The target is a bacterial DUF1540 domain-containing protein.

Target sequence: MAQTMPKIKVCDVTDCAYNNEKICHAMAITVGDSHPTCDTFTNSSQKAGVSEITGGVGACKVDSCKFNQSLECSAPDIQVTIHKDHACCKTFTER

Starting nanobody, numbered sequentially along the chain: EVQLVESGGGLVQPGGSLRLSCAASGFTLSTNNTAWYRQAPGKGRELVAGINPYGRTFYADSVKGRFTISRDNAKNTLYLQMNSLRPEDTAVYYCAADVRESKYGPPTVHWGQGTLVTVSS

Computed backbone of the complex, before any changes:
């Protein structure tokens, strides 16, 4: 089933190389495995990504999230925040 | 050292098909985020399709179901199969990779020179 790749509405993790003014400029992110962490997070003072682009969720590996449909995120958008010292999908919702 | 070379663009009628190729050198495609972007005249560059190191593909809504991204790891080549082409698909198509050239810094996005696709009757 074709789904729209949800945009990252805001990312609070300002230490991430892809973050500029709370906008994620990665091509796409991958979320999780057993936890809804942003696997694309890169801690660097040098900025990265594609400045023309607001990134989206390319894949979500967190099968316990109700929005996860065959490794695709069905949420309209997501937020990324700091949780327990990690960049995490705040939109995560247990089934 | 890092190079991306696109090919396969051309003129095609609506409803037709094209396959774009992107030959990569100086890095390994399969361990980096890679994608096809396009830029129509007077518009900004937009994501078309991408593939991550885990093999998961993602697509812009406007092309989902019509375009298929793939890669051949042995040939270090990225492909975009474009079916059911429409006039609004007319654009310069770019291959891009988010490549870590140094272990001490963030990845850097590298771009090909682009290949023109024109969909016109």
């Amino acid at each position: 089933m074709a789904q729209t790749m949800p945009k990252i509405k805001v990312c609070d993790v300002t230490d991430c190389a892809y973050n500029n003014e709370k906008i994620c400029h990665a091509m796409a992110i991958t979320v999780g495995d057993s936890h809804p962490t942003c696997d694309t997070f890169t801690n660097s003072s040098q900025k990265a990504g594609v400045s023309e682009i607001t990134g989206g969720v390319g894949a979500c590996k967190v099968d316990s999230c109700k929005f996860n449909q065959s490794l695709e995120c069905s949420a309209p958008d997501i937020q990324v925040t700091i949780h327990k010292d990690h960049a995490c999908c705040k939109t995560f919702t247990e089934r | 050292e890092v190079q991306l070379v696109e090919s396969g663009g051309g003129l095609v009628q609506p409803g037709g098909s094209l396959r774009l190729s992107c030959a990569a050198s100086g890095f390994t495609l399969s361990t980096n985020n890679t994608a096809w972007y396009r830029q129509a005249p007077g518009k900004g560059r937009e994501l078309v399709a991408g593939i991550n190191p885990y093999g998961r593909t993602f697509y812009a809504d406007s092309v989902k179901g019509r375009f298929t991204i793939s890669r051949d790891n042995a040939k270090n080549t990225l492909y975009l199969q474009m079916n059911s082409l429409r006039p609004e698909d007319t654009a310069v198509y770019y291959c891009a990779a988010d490549v870590r050239e140094s272990k001490y810094g963030p990845p850097t996005v590298h771009w090909g020179q682009g290949t023109l696709v024109t969909v016109s009757s």

Nothing here was measured experimentally; the structures and binding effects are all computational predictions.

We first look at p.Asp98Leu, which is predicted to reduce binding sharply. In the starting template, Asp98 of CDR3 hydrogen-bonds to target Tyr18 and rests against target Met27. Leucine is similar in size but cannot make that bond, which may be why the nanobody no longer docks convincingly. Asp98 stays.

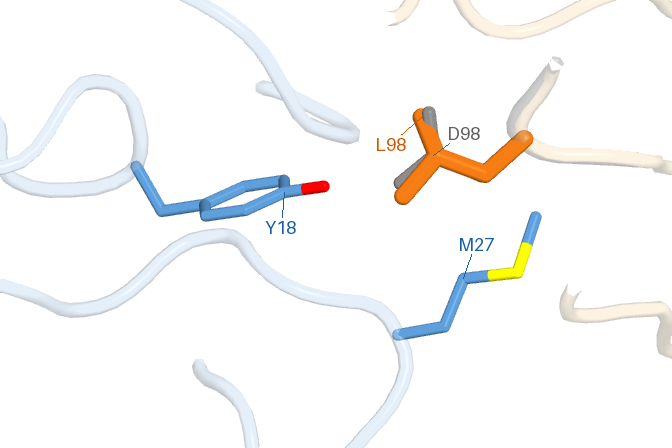
p.Asp98Leu laid onto the template's pose, with the old side chain gray, the new one orange, and target Tyr18 and Met27 blue. These views use one predicted model apiece and draw its polar contacts as dashes; the text counts only contacts that most of the models share.

Predicted binding with p.Asp98Trp worsens greatly. An indole could in principle lie against target Tyr18 and Met27, but it is much bulkier than aspartate and cannot accept a hydrogen bond as a carboxylate does. No reliable binding mode emerges, and the template stands.

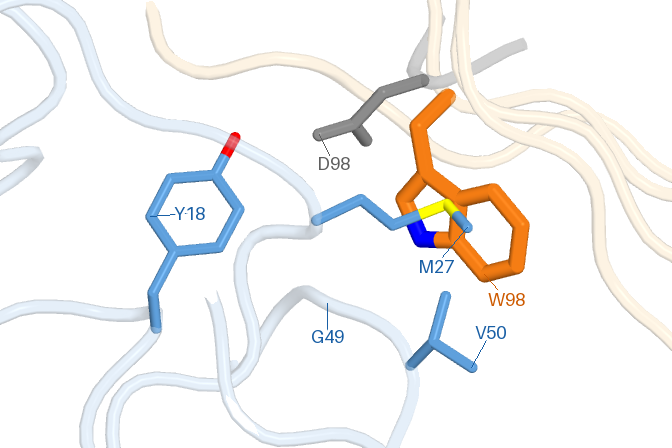
p.Asp98Trp with target Tyr18, Met27, Gly49 and Val50.

With p.Asn52Phe, the modelled association improves greatly. Asn52 in CDR2 only grazes target Thr30 and Ala59, whereas the phenyl ring settles against target Met5, Met27 and Ala28, probably burying nonpolar surface that the amide left uncovered. Binder Arg56 also gains contacts, including a hydrogen bond to the backbone of target Val57, while binder Tyr54, Phe58 and Lys64 give up some packing. This design becomes the template.

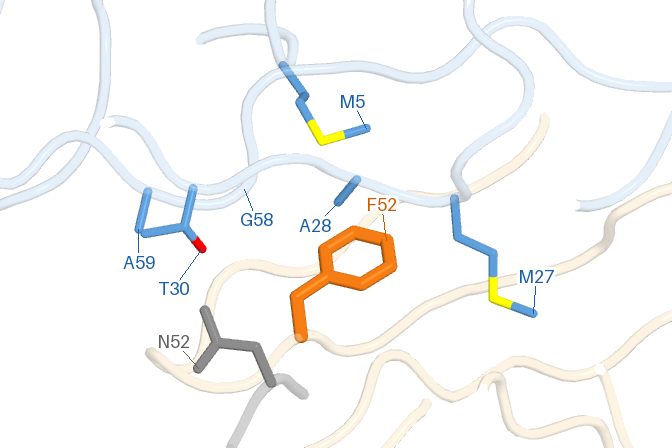
p.Asn52Phe with target Met5, Met27, Ala28, Thr30 and Ala59.

Next is p.Arg56Tyr; relative to the template, computed binding deteriorates badly. Arg56 in CDR2 forms a salt bridge with target Glu72 as well as its bond to the target's Val57 backbone. Tyrosine touches a broader surface, reaching target Gln3 and Pro6, but makes neither polar interaction. The added packing apparently does not repay that loss, so arginine is retained.

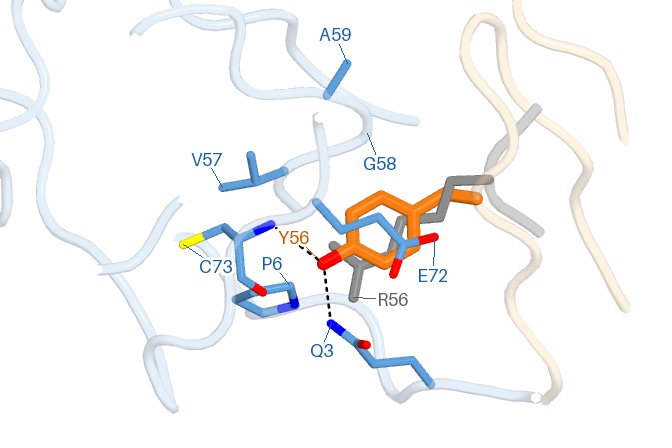
p.Arg56Tyr with target Gln3, Pro6, Val57, Gly58 and Glu72.

For p.Ala35Tyr + p.Tyr54Leu + p.Ala96Phe, the prediction is much weaker binding. Ala35 in CDR1 and Ala96 in CDR3 both skim target Met27, while Tyr54 in CDR2 lies against target Ala59, Lys61 and Leu71. The variant cannot be placed with confidence. Two new rings may crowd Met27, or leucine may cover the tyrosine's patch poorly; the effects cannot be separated, and none of the three is kept.

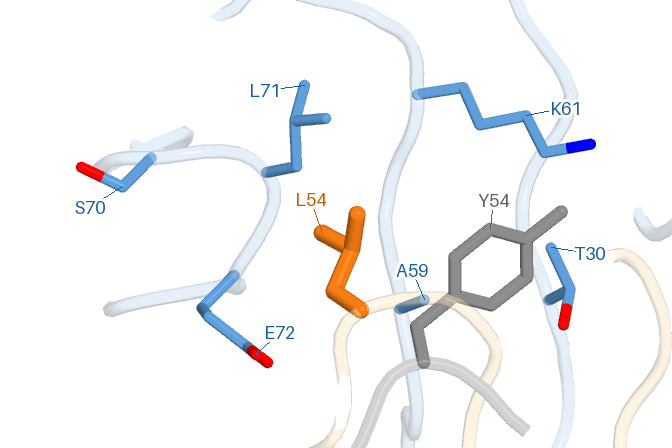
p.Tyr54Leu with target Thr30, Ala59, Lys61 and Leu71.

Binding with p.Asn33His is predicted to worsen greatly. Asn33 in CDR1 touches target Met27 and hydrogen-bonds to the backbone of target Ala28. Histidine preserves both interactions and adds packing against Ala28, so the contacts do not explain the loss. The template keeps Asn33.

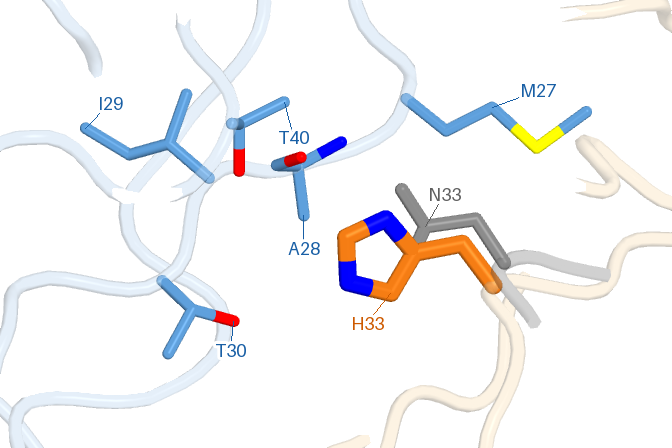
p.Asn33His with target Met27, Ala28, Ile29 and Thr30.

With p.Phe58Glu + p.Pro106Asp + p.Pro107Leu, the computed association deteriorates severely. Phe58 in CDR2 covers target Met5; in CDR3, Pro106 meets target Ser44 and Gln46, and Pro107 meets target Tyr18. The new design finds no dependable orientation and is discarded. A charge beside methionine could be costly, as could loosening the loop by removing two prolines.

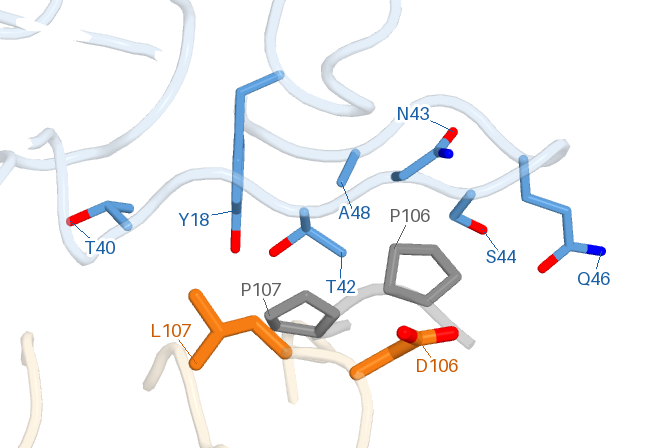
p.Pro106Asp + p.Pro107Leu with target Tyr18, Thr42, Ser44 and Gln46.

Then comes p.Asp98Tyr; against the template, predicted binding falls steeply. Aspartate here both touches and hydrogen-bonds to target Tyr18, whereas the tyrosine variant gives no trustworthy complex. Its hydroxyl can hydrogen-bond, but at the tip of a ring it probably reaches too far to replace the carboxylate. The template is unchanged.

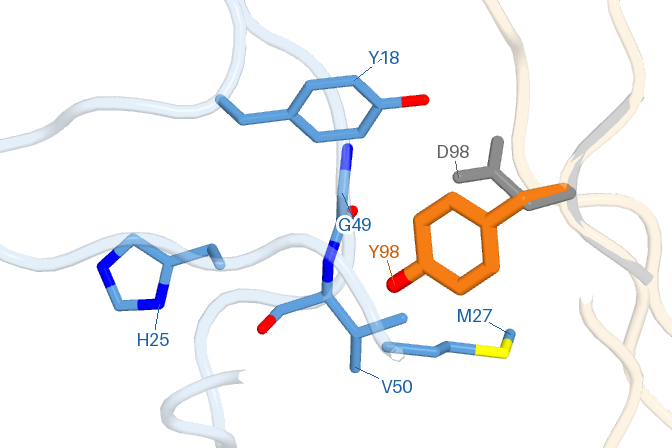
p.Asp98Tyr laid onto the template's pose, with target Tyr18, His25 and Met27.

Turning to p.Arg56Glu, we find a large predicted loss of binding. Of the arginine's contacts, only the one with target Gly58 survives; the salt bridge, the backbone hydrogen bond and the packing against target Met5 all go. Reversing the charge probably also brings repulsion from target Glu72. The substitution is dropped.

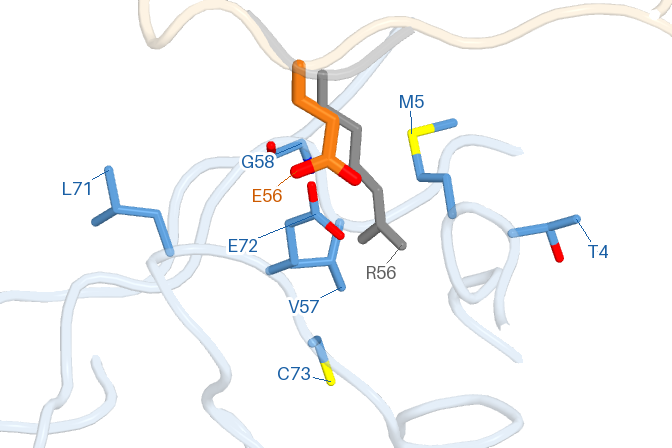
p.Arg56Glu with target Met5, Val57, Gly58 and Glu72.

Modelled binding with p.Asp98Leu, now on the Phe52 template, again worsens greatly. The hydrogen-bonding partner of target Tyr18 is removed and the binder's placement becomes uncertain. Better packing in CDR2 apparently cannot compensate, and aspartate remains.

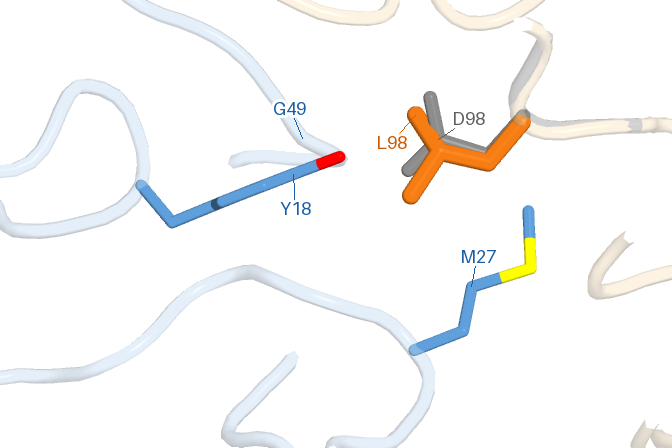
p.Asp98Leu laid onto the template's pose, with target Tyr18, Met27 and Gly49.

With p.Thr34Asn, the association is predicted to weaken. Either side chain at this CDR1 position only brushes target Met27. Elsewhere, binder Asp98 and Pro107 gain packing, but Arg56 loses its salt bridge to target Glu72, suggesting an indirect effect on how the loops sit. Thr34 is kept.

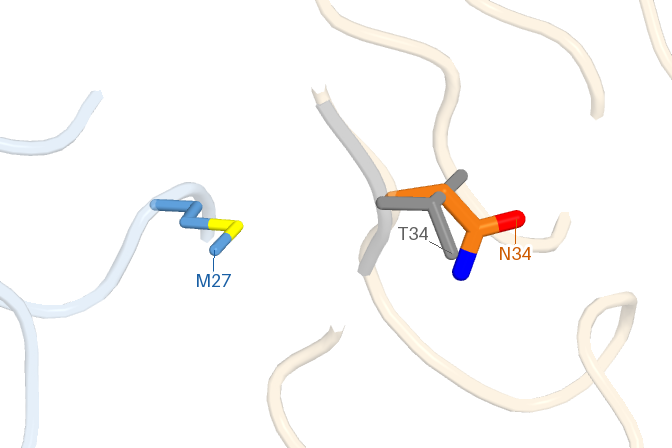
p.Thr34Asn beside target Met27.

Next is p.Pro53Glu + p.Arg56Leu + p.Phe58Tyr; relative to the template, computed binding improves. All three lie in CDR2. Pro53 has no consistent target contact, but Glu53 hydrogen-bonds to target Thr30. Leu56 gives up the arginine's polar interactions and nestles against target Ala59, Leu71 and Glu72. Tyr58 keeps the contact with target Met5, extends to target Gln3 and Thr4, and hydrogen-bonds to the backbone of target Gly58.

Arginine is therefore replaceable in this setting, perhaps because the new hydrogen bonds and packing offset its loss. No single substitution can take the credit, and all three enter the template.

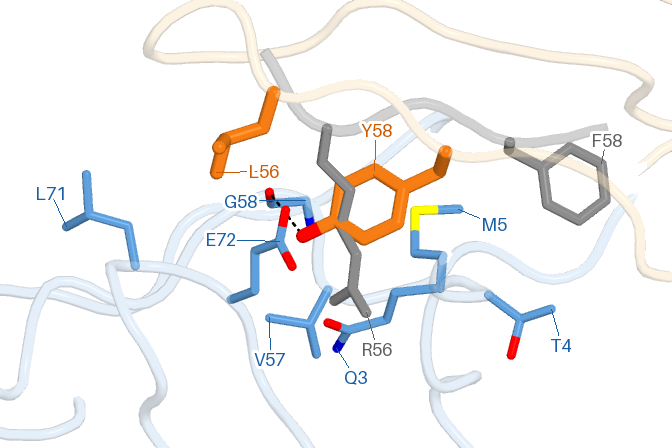
p.Arg56Leu + p.Phe58Tyr with target Gln3, Thr4, Met5, Gly58, Leu71 and Glu72.

For p.Val109Pro, the prediction is reduced binding. Val109 in CDR3 spans target Met27, Gly49 and Val50. Proline keeps the latter two but loses Met27, and binder Glu53 no longer packs against target Thr30. The constrained ring probably fills this nonpolar site less well, so valine stays.

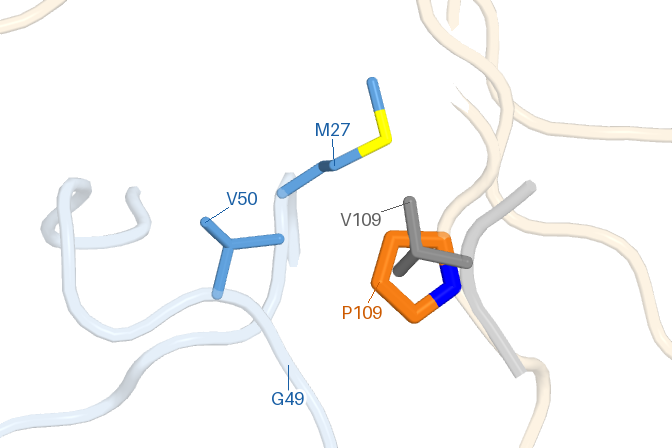
p.Val109Pro with target Met27, Gly49 and Val50.

Binding with p.Asp98Asn is expected to worsen. The amide still touches target Met27 but loses the hydrogen bond to target Tyr18, and binder Pro106 and Val109 slip from target Ser44 and Gly49, respectively. The penalty is milder than with leucine or the aromatics, suggesting that a small polar shape helps and the carboxylate adds something more. Asp98 is retained.

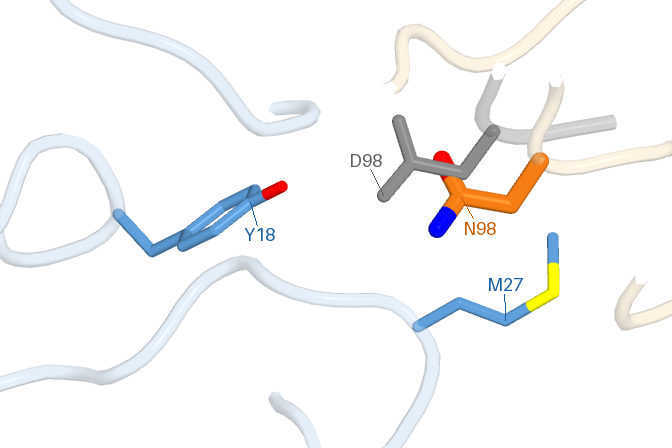
p.Asp98Asn with target Tyr18 and Met27.

With p.Tyr54Asp + p.Tyr58Trp + p.Tyr59Ser, the modelled association deteriorates greatly. In CDR2, Asp54 trades a broad aromatic contact for a salt bridge to target Lys61, Trp58 lacks the bond to the backbone of target Gly58, and Ser59 loses touch with target Ala2. Binder Phe52 also shifts off target Met5, and Glu53 loses its bond to target Thr30. New salt bridges, including one from binder Lys64 to target Glu72, seem insufficient compensation, and the design is set aside.

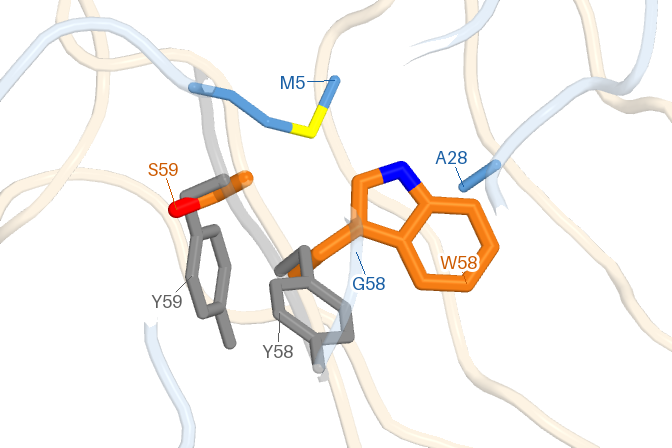
p.Tyr58Trp + p.Tyr59Ser, with the old binder laid onto the new pose beside target Met5, Ala28 and Gly58.

Then comes p.Thr34Asn + p.Tyr58Met + p.Val109Thr; against the template, predicted binding drops sharply. Binder position 34 remains at the fringe of target Met27. Met58 still touches target Gln3 and Met5 but lacks the tyrosine's hydrogen bond, and the more polar Thr109 holds only target Val50. Binder Asp98 also loses its bond to target Tyr18. Any of these losses could contribute, and the template stands.

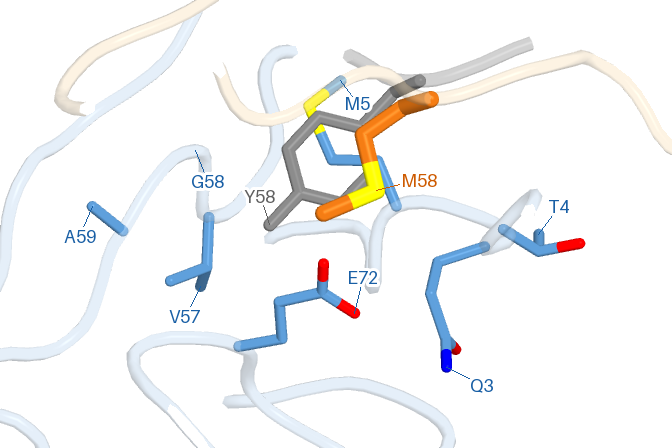
p.Tyr58Met with target Gln3, Met5, Gly58 and Glu72.

Looking at p.Thr57Lys, we find enhanced predicted binding. Thr57 in CDR2 makes no persistent target contact, and lysine only just reaches target Gln3, so direct contacts do not account for the gain. A longer-range charge effect or a small adjustment of the loop is possible. Lys57 is carried forward.

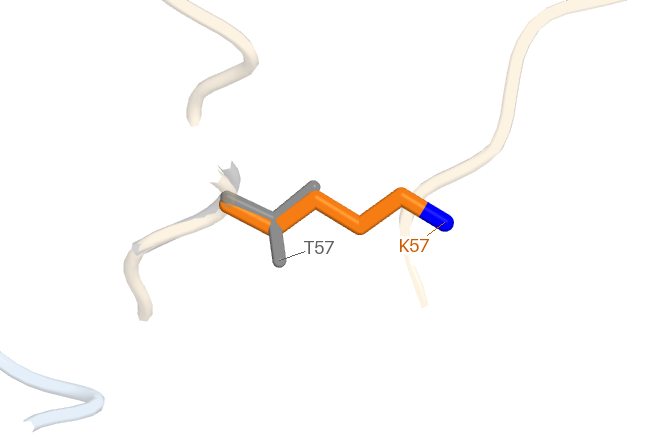
p.Thr57Lys, with no target residue close enough to be drawn.

The best design overall is p.Asn52Phe + p.Pro53Glu + p.Arg56Leu + p.Thr57Lys + p.Phe58Tyr, with every substitution in CDR2. Its interface is modelled with confidence, and it is predicted to bind far better than the starting nanobody.

Final sequence: EVQLVESGGGLVQPGGSLRLSCAASGFTLSTNNTAWYRQAPGKGRELVAGIFEYGLKYYADSVKGRFTISRDNAKNTLYLQMNSLRPEDTAVYYCAADVRESKYGPPTVHWGQGTLVTVSS

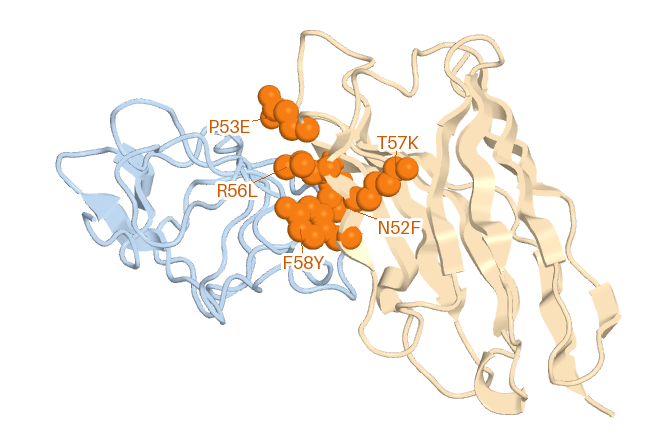
The whole final complex, with the target pale blue, the binder pale orange and the side chains that differ from the start as orange spheres.

Against this target, the predictions favor a binder that covers the nonpolar patch of Met5, Met27 and Ala28 and surrounds it with well-placed hydrogen bonds. The clearest preferences are phenylalanine at binder position 52, over that patch, and aspartate at 98, bonded to target Tyr18. Binder Asn33, which bonds to the target's Ala28 backbone, is preferred to histidine, and Val109, against target Gly49 and Val50, to proline. Framework Tyr37 and Trp111 extend the nonpolar contact, although neither is varied here.

In the rest of CDR2, the favored arrangement has Glu53 bonding to target Thr30, Tyr54 and Leu56 covering target Ala59 and Leu71, and Tyr58 lying on target Met5 while bonding to the backbone of target Gly58. That evidence comes only from combined substitutions. Binder Lys57 helps as a single change, for reasons that remain unclear.

The predictions argue against hydrophobic or bulky side chains at binder position 98, tyrosine or glutamate at 56, and asparagine at 34. More tentatively, they disfavor large rings at 35 and 96, removing the prolines at 106 and 107, and exchanging the aromatic packing of CDR2 for charge. Extra contacts alone do not ensure better predicted binding, especially when they displace an existing hydrogen bond.